The target is the bacterial ribonuclease P protein component.

Target sequence: MRLNNPQDFKRCFQNGKRVKNRAFVLHFVENGGLPARFGVNIAKSKIKKAVERNKIKRVAREAFRRKHLEGLDIVLILRNEKNFNQSECSILINEVFDSLKKNELLTNKNN

Starting binder: NRAEALRLAVENVDPNNASAIISLAVPIMMMEDQDDGEEVSSEFLEAFLKELIRKLRKVDPEKAEILDEYVDN

A model of the two together, with the target as the first chain:
């Protein structure tokens, strides 16, 4: 399920937690027990060609789908990384999602 | 025009209201992702966002540092 409006993005940014690696940040916040929603933000100033941005968004959405997350609104943002190599996108996206999953498991253990 | 309206909004935002600054910055970040063509160039959008970050740094430095990770400096 997609997250694509400014108010939901703002809520993730302002009220949420972050996990990150050198290329990507995930902002995530509880959504009251609803199915997970996912948005992606990749600035034209970082990747000028729409085709390339859409390839990365597709990889990101597939990674999100495979994690089977529940109860979270999530936004992925491409960081200001000067040495960004697009061939590394799948690895880096899956890595940052793994970091989110680890964070959620640790949080649930502390219940 | 749309660029002028946005510039005016950035100039007139309450500089002491961190929530108002963020409420303007987030849509600008989302506009820079979209390929809307002729409305506002990504150069203007990034300049507007940098100005908002500069204002935000005075009232909420932590949030300003987070946003700074998303702009090209």
């Amino acid at each position: 399920m997609r997250l694509n409006n400014p108010q939901d993005f703002k809520r993730c940014f302002q009220n949420g937690k972050r996990v990150k690696n050198r290329a990507f940040v995930l902002h995530f916040v509880e959504n009251g027990g609803l199915p997970a929603r996912f948005g992606v933000n990749i600035a034209k100033s970082k990747i000028k060609k729409a085709v390339e941005r859409n390839k990365i968004k597709r990889v990101a959405r597939e990674a999100f789908r495979r994690k089977h997350l529940e109860g979270l609104d999530i936004v992925l943002i491409l960081r200001n990384e000067k040495n960004f190599n697009q061939s590394e996108c799948s690895i880096l996206i899956n890595e940052v999602f793994d970091s989110l999953k680890k964070n959620e498991l640790l949080t649930n253990k502390n219940n | 025009n749309r660029a002028e309206a946005l510039r005016l909004a950035v100039e007139n935002v309450d500089p002491n209201n961190a929530s108002a600054i963020i409420s303007l910055a987030v849509p600008i970040m989302m506009m820079e992702d979209q390929d809307d063509g002729e409305e506002v160039s990504s150069e203007f959008l990034e300049a507007f966002l940098k100005e908002l970050i500069r204002k935000l740094r005075k009232v909420d430095p932590e949030k300003a540092e987070i946003l700074d990770e998303y702009v090209d400096n």

All structures and binding effects described here came from evaluating computer models of the complex, and none was measured.

## Variant 1

M30Y/D33W/K63S/I66W gave a predicted loss against the starting binder, which remained the working design. In binder helix 2, Y30 lacked methionine's contact with target F9, and W33 traded a salt bridge to target K57 for broader packing, although binder D35 picked up that bridge. In helix 4, S63 let go of target F13 and Q14, while W66 reached further across the surface. Added bulk apparently did not offset what was lost.

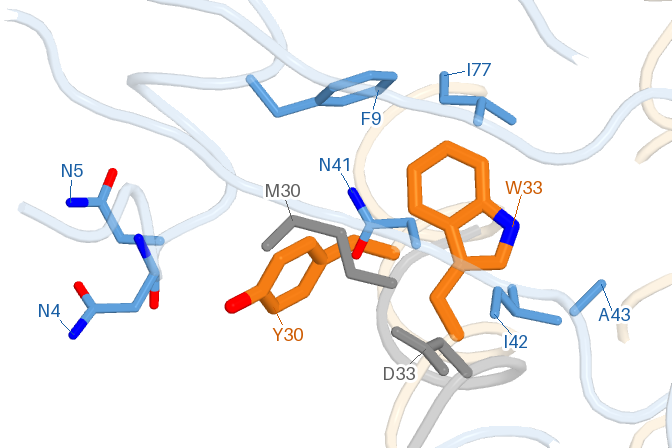
D33W and M30Y near target N4, F9, N41 and I42, with old side chains in gray, new ones in orange and target residues in blue. Each close-up shows one of several predicted models, with close polar atoms joined by dashes; a bond that most other predictions lack is treated as absent in the text.

## Variant 2

M30K/D36E/E69K/Y70W brought a large predicted loss, and the binder could not be placed reliably. Binder E69 had paired with target R18, K20 and R79, so a lysine there would face its own charge. K30 also put a charge where methionine had rested against target P6 and F9. Either could have contributed.

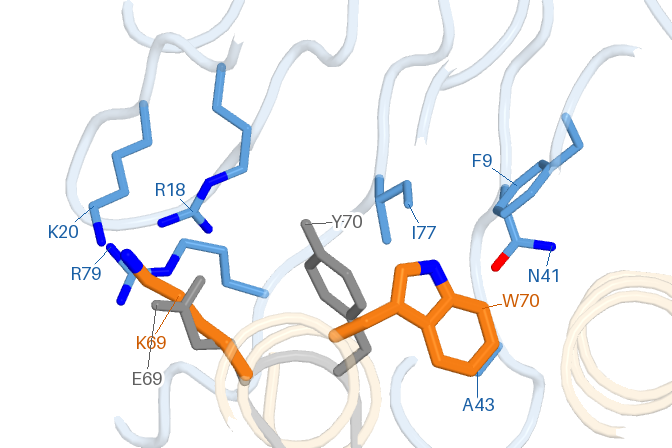
Y70W and E69K near target R18, K20, I77 and R79, with the variant overlaid on the earlier design's pose.

## Variant 3

The result for D33R/D72Q was a predicted loss. Binder R33 hydrogen-bonded to target N41 but could not keep aspartate's salt bridge to K57, and neighboring binder E32 lost its hydrogen bonds to target K44 and S45. Loop residue Q72 settled against target S45. The charge reversal beside a lysine was the likelier cause.

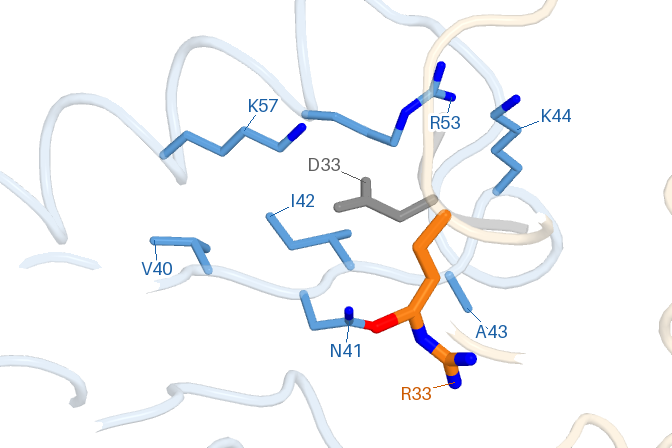
D33R near target N41, I42, A43 and K57.

## Variant 4

With K63N/Y70L came another predicted loss. Binder N63 only grazed target F13 and Q14, where lysine had lain against both. L70 still met target I77 but gave up tyrosine's contact with V25 and its hydrogen bonds to H27 and K46. The thinner contact along helix 4 may explain the result.

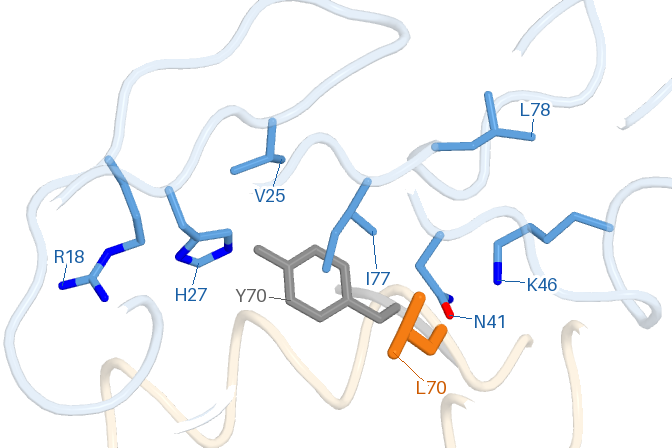
Y70L near target V25, H27, K46 and I77.

## Variant 5

M29R/D33I produced a large predicted loss, with no dependable model of the complex. Binder M29 had leaned on target F9, and D33 had paired with target K57. Adding a positive charge at the first site and removing a negative one at the second probably suited this basic protein poorly.

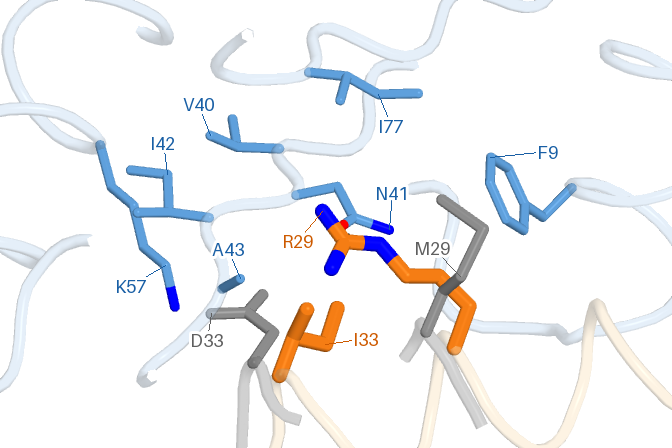
D33I and M29R near target F9, N41 and K57.

## Variant 6

M30F/E32L/E46L/E69D delivered a predicted gain and became the working design. Binder F30 covered the same target patch as methionine, N4 through P6 and F9. L32 kept the main-chain hydrogen bond to target K44, though both it and L46 gave up hydrogen bonds to target S45. The shorter D69 still paired with target R18 and R79, and binder V26 and M29 now reached target F13. Closer nonpolar packing may have helped, but no single mutation could be credited.

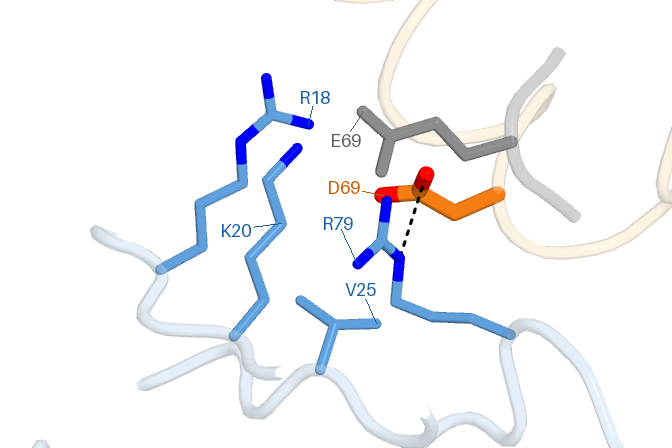
E69D near target R18, K20, V25 and R79.

## Variant 7

On its own, F30N caused a large predicted loss and left the binder's placement uncertain. The phenylalanine had covered target P6 and F9. A short, polar amide cannot bury those rings as well, which suggested that binder position 30 needed a sizeable nonpolar side chain.

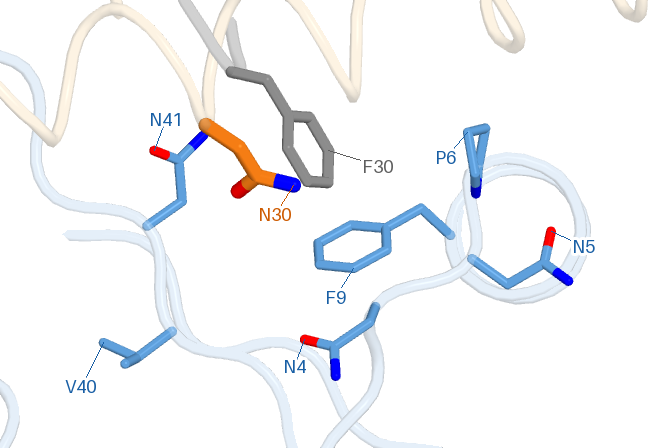
F30N near target N4, N5, P6 and F9.

## Variant 8

L32M/D33P/K63E/D72P also ended in a large predicted loss, without a trustworthy arrangement of the chains. Proline at binder position 33 removed the acid that had paired with target K57. It may also have distorted the end of helix 2, where L32 had bonded to the backbone of target K44. The other mutations' shares remained unknown.

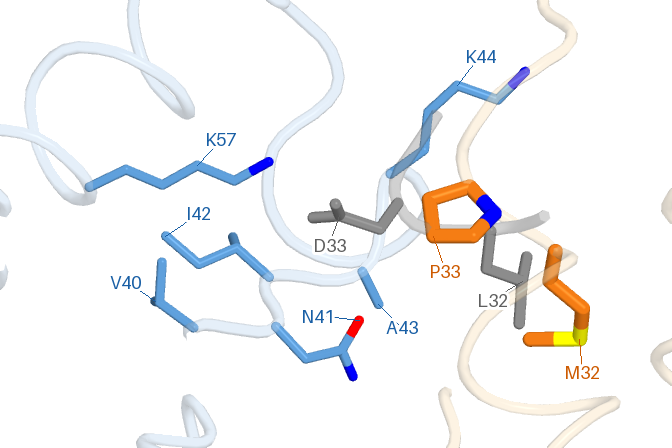
D33P and L32M near target I42, A43, K44 and K57.

## Variant 9

For L32V/S42D, the predicted loss was large, and no convincing complex emerged. Binder L32 had contacted target A43 and K44, and S42 in helix 3 had also touched K44. Valine's β-branch is less comfortable in a helix and might have disturbed the backbone bond to K44, but the contacts did not settle the cause.

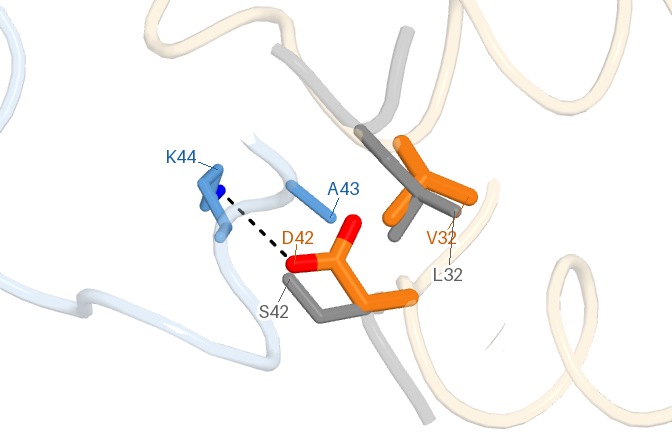
L32V and S42D near target A43 and K44.

## Variant 10

L67F yielded a predicted gain and was carried forward. In the working design, binder L67 had no longer held a consistent contact with the target. The larger phenylalanine reached target F13, and binder D72 gained a backbone hydrogen bond to target K46. This lone mutation suggested that F13 favored an aromatic partner here.

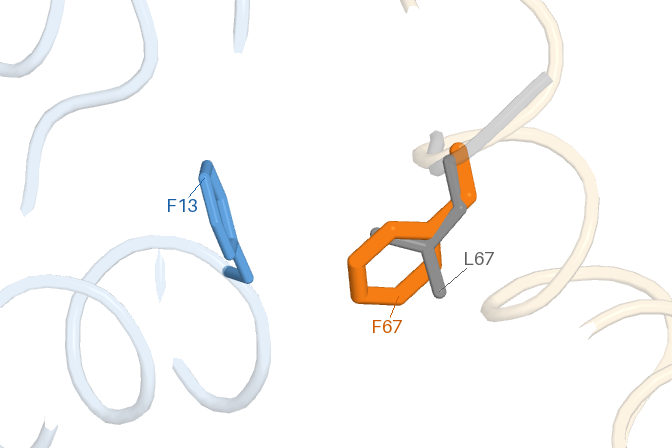
L67F beside target F13.

## Variant 11

D69V left predicted binding essentially unchanged, so the working design kept aspartate. Binder V69 lost the salt bridges to target K20 and R79 but still lay against R79 and made a backbone hydrogen bond to K46. Elsewhere, binder D33 gained a bridge to target R53. The acid at 69 seemed dispensable in this setting, perhaps because other contacts compensated.

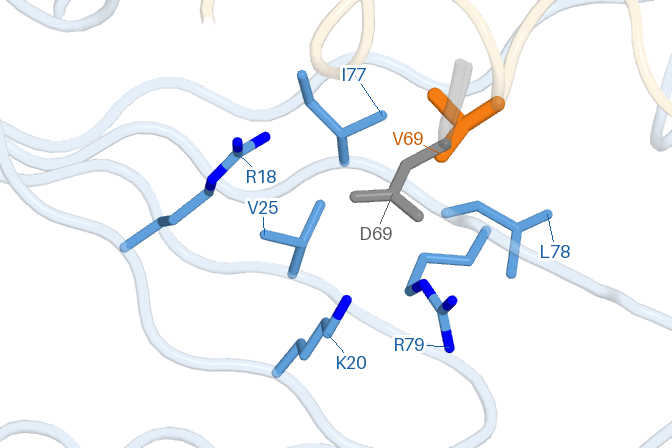
D69V near target K20, V25 and R79.

## Variant 12

A large predicted loss followed M29K/D69E, and the model found no reliable way to seat the binder. Glutamate preserved the charge at binder position 69 and had been accommodated in the starting design. Suspicion therefore fell on K29, which put a charge where methionine had nestled against target F13 and N41.

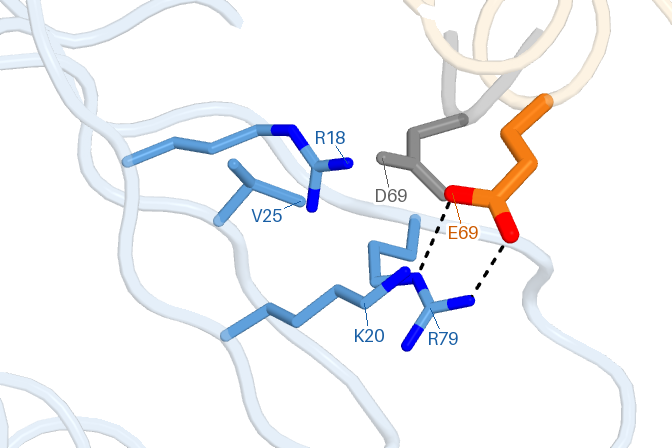
D69E near target R18, K20 and R79.

## Variant 13

A5E/I66G gave a predicted gain and became the new working design. Binder position 5, in helix 1, stayed clear of the target. I66 had rested on target F13 and H27, whereas G66 hydrogen-bonded to H27 through its backbone. Binder E62 gained a salt bridge to target R18, and D69 met target V25. Removing the side chain may have let helix 4 sit closer, though E5 could have contributed indirectly.

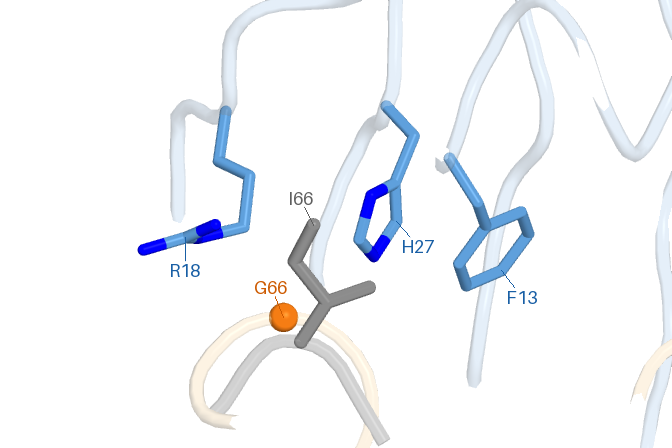
I66G near target F13, R18 and H27.

## Variant 14

E38R/Y70S led to a large predicted loss. Reversing the charge in the binder's loop broke E38's salt bridge to target K44. Binder Y70 had lain against target N41, A43 and I77, but the small serine touched only N80. Both changes plausibly weakened the interface, despite new polar contacts elsewhere.

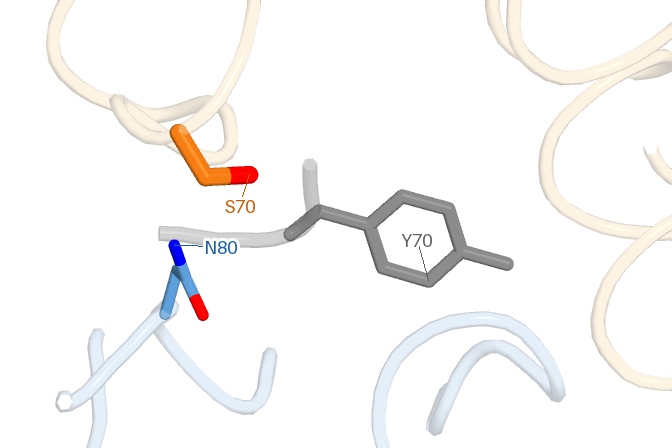
Y70S near target N80, with the old binder overlaid on the new pose.

## Variant 15

Q34Y/D36H/E38Y/F67Q incurred a large predicted loss and gave no credible bound structure. The binder's loop lost its acids near target K44, including the salt bridge from E38, while helix 4 lost the ring that had met target F13. Either loss might have mattered.

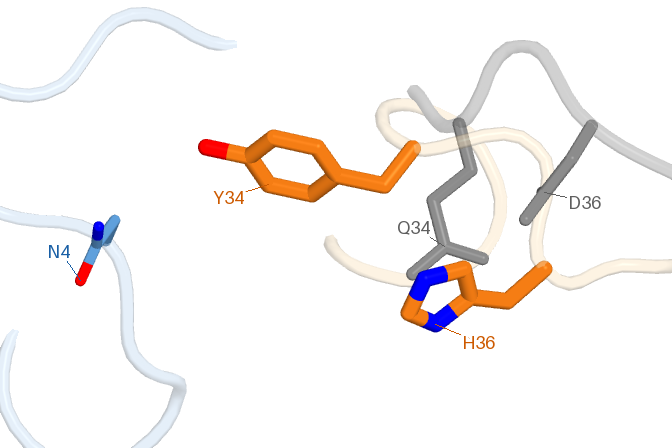
Q34Y and D36H, shown with target N4.

## Variant 16

F30M/Y70I achieved a predicted gain and was adopted as the working design. The restored binder M30 still covered target N5, P6 and F9. I70 gave up tyrosine's contacts with target N41, A43, K46 and I77 and instead met F13, while binder M29 regained target F9. Tighter nonpolar packing around the target's phenylalanines may have outweighed the losses. Since leucine at 70 had accompanied a predicted loss, shape or context probably mattered too.

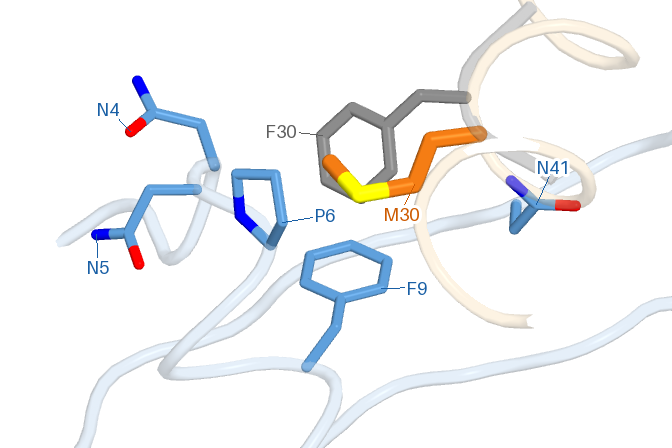
F30M near target N4, N5, P6 and F9.

## Variant 17

S19A/P27I/M30Q/L32F showed a large predicted loss. In binder helix 2, A19 could not keep serine's hydrogen bonds to target K10 and Q14, and I27 stayed off the target. F32 retained leucine's contacts and added target S45. Q30 bonded to the backbone of target N4 but set a polar group against P6 and F9. That echoed F30N, although the lost serine may also have counted.

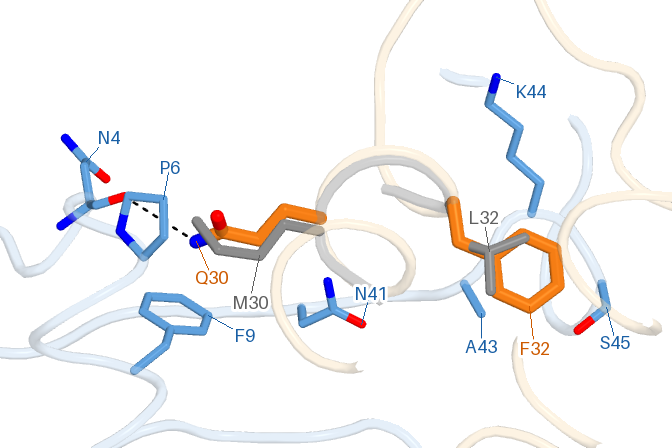
M30Q and L32F near target N4, P6, F9, A43 and S45.

## Variant 18

E62D/D69V came out as a predicted loss. Binder D62 kept glutamate's interactions with target R18, while V69 held on to target V25, K46 and R79 but lost the salt bridge to R79. Since D69V alone had been neutral earlier, either the shorter acid at 62 was costly or the bridge mattered more in this working design.

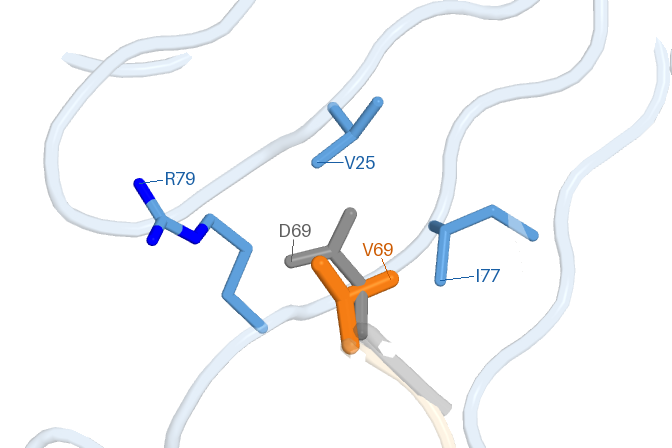
D69V near target V25, I77 and R79.

## Variant 19

A20D/D69V likewise registered a predicted loss. Binder position 20 made no lasting target contact with either residue. V69 added a contact with target I77 but again lacked the bridge to R79. The repeat hinted that D69 had become useful, though aspartate at 20 might instead have destabilized helix 2.

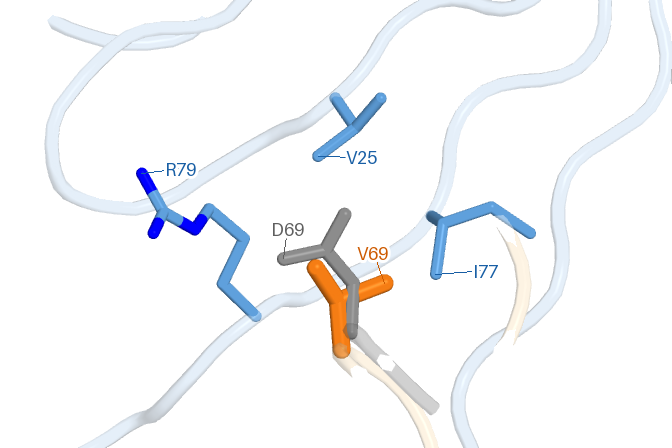
D69V beside target V25, I77 and R79.

## What the predictions favor

The best design was variant 16, which showed a large predicted gain over the start and a confidently modelled interface. It carried A5E/E32L/E46L/I66G/L67F/E69D/Y70I, with position 30 back at methionine.

Final binder: NRAEELRLAVENVDPNNASAIISLAVPIMMMLDQDDGEEVSSEFLLAFLKELIRKLRKVDPEKAEGFDDIVDN

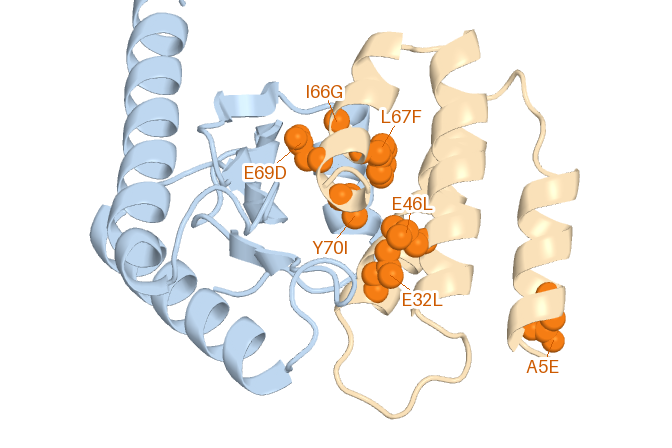
The final complex, with the target in pale blue, the binder in pale orange and side chains that differ from the start as orange spheres.

The predictions favored nonpolar cover for target P6, F9 and F13, supplied by binder V26, M29, methionine or phenylalanine at 30, F67 and I70. Glycine at 66 appeared to suit a close approach to target H27. Binder L32 and Q34 held target K44 through backbone hydrogen bonds, and S19 and S23 offered polar partners to target K10, with S19 also reaching Q14.

Around that core, the models favored acids facing the target's basic residues: binder D33 at K57, D35 at R53, E62 and E65 at R18, and D69 at R79. Every variant that replaced D33 gave a predicted loss, whereas the value of D69 seemed to depend on context.

The predictions argued against positive charges at binder positions 29, 33, 38 and 69, polar side chains at 30 and 67, proline at 33 and serine at 70. Most of these were seen only in combination, so the firmest predicted lessons came from single mutations: keep position 30 nonpolar, and give target F13 an aromatic partner at 67.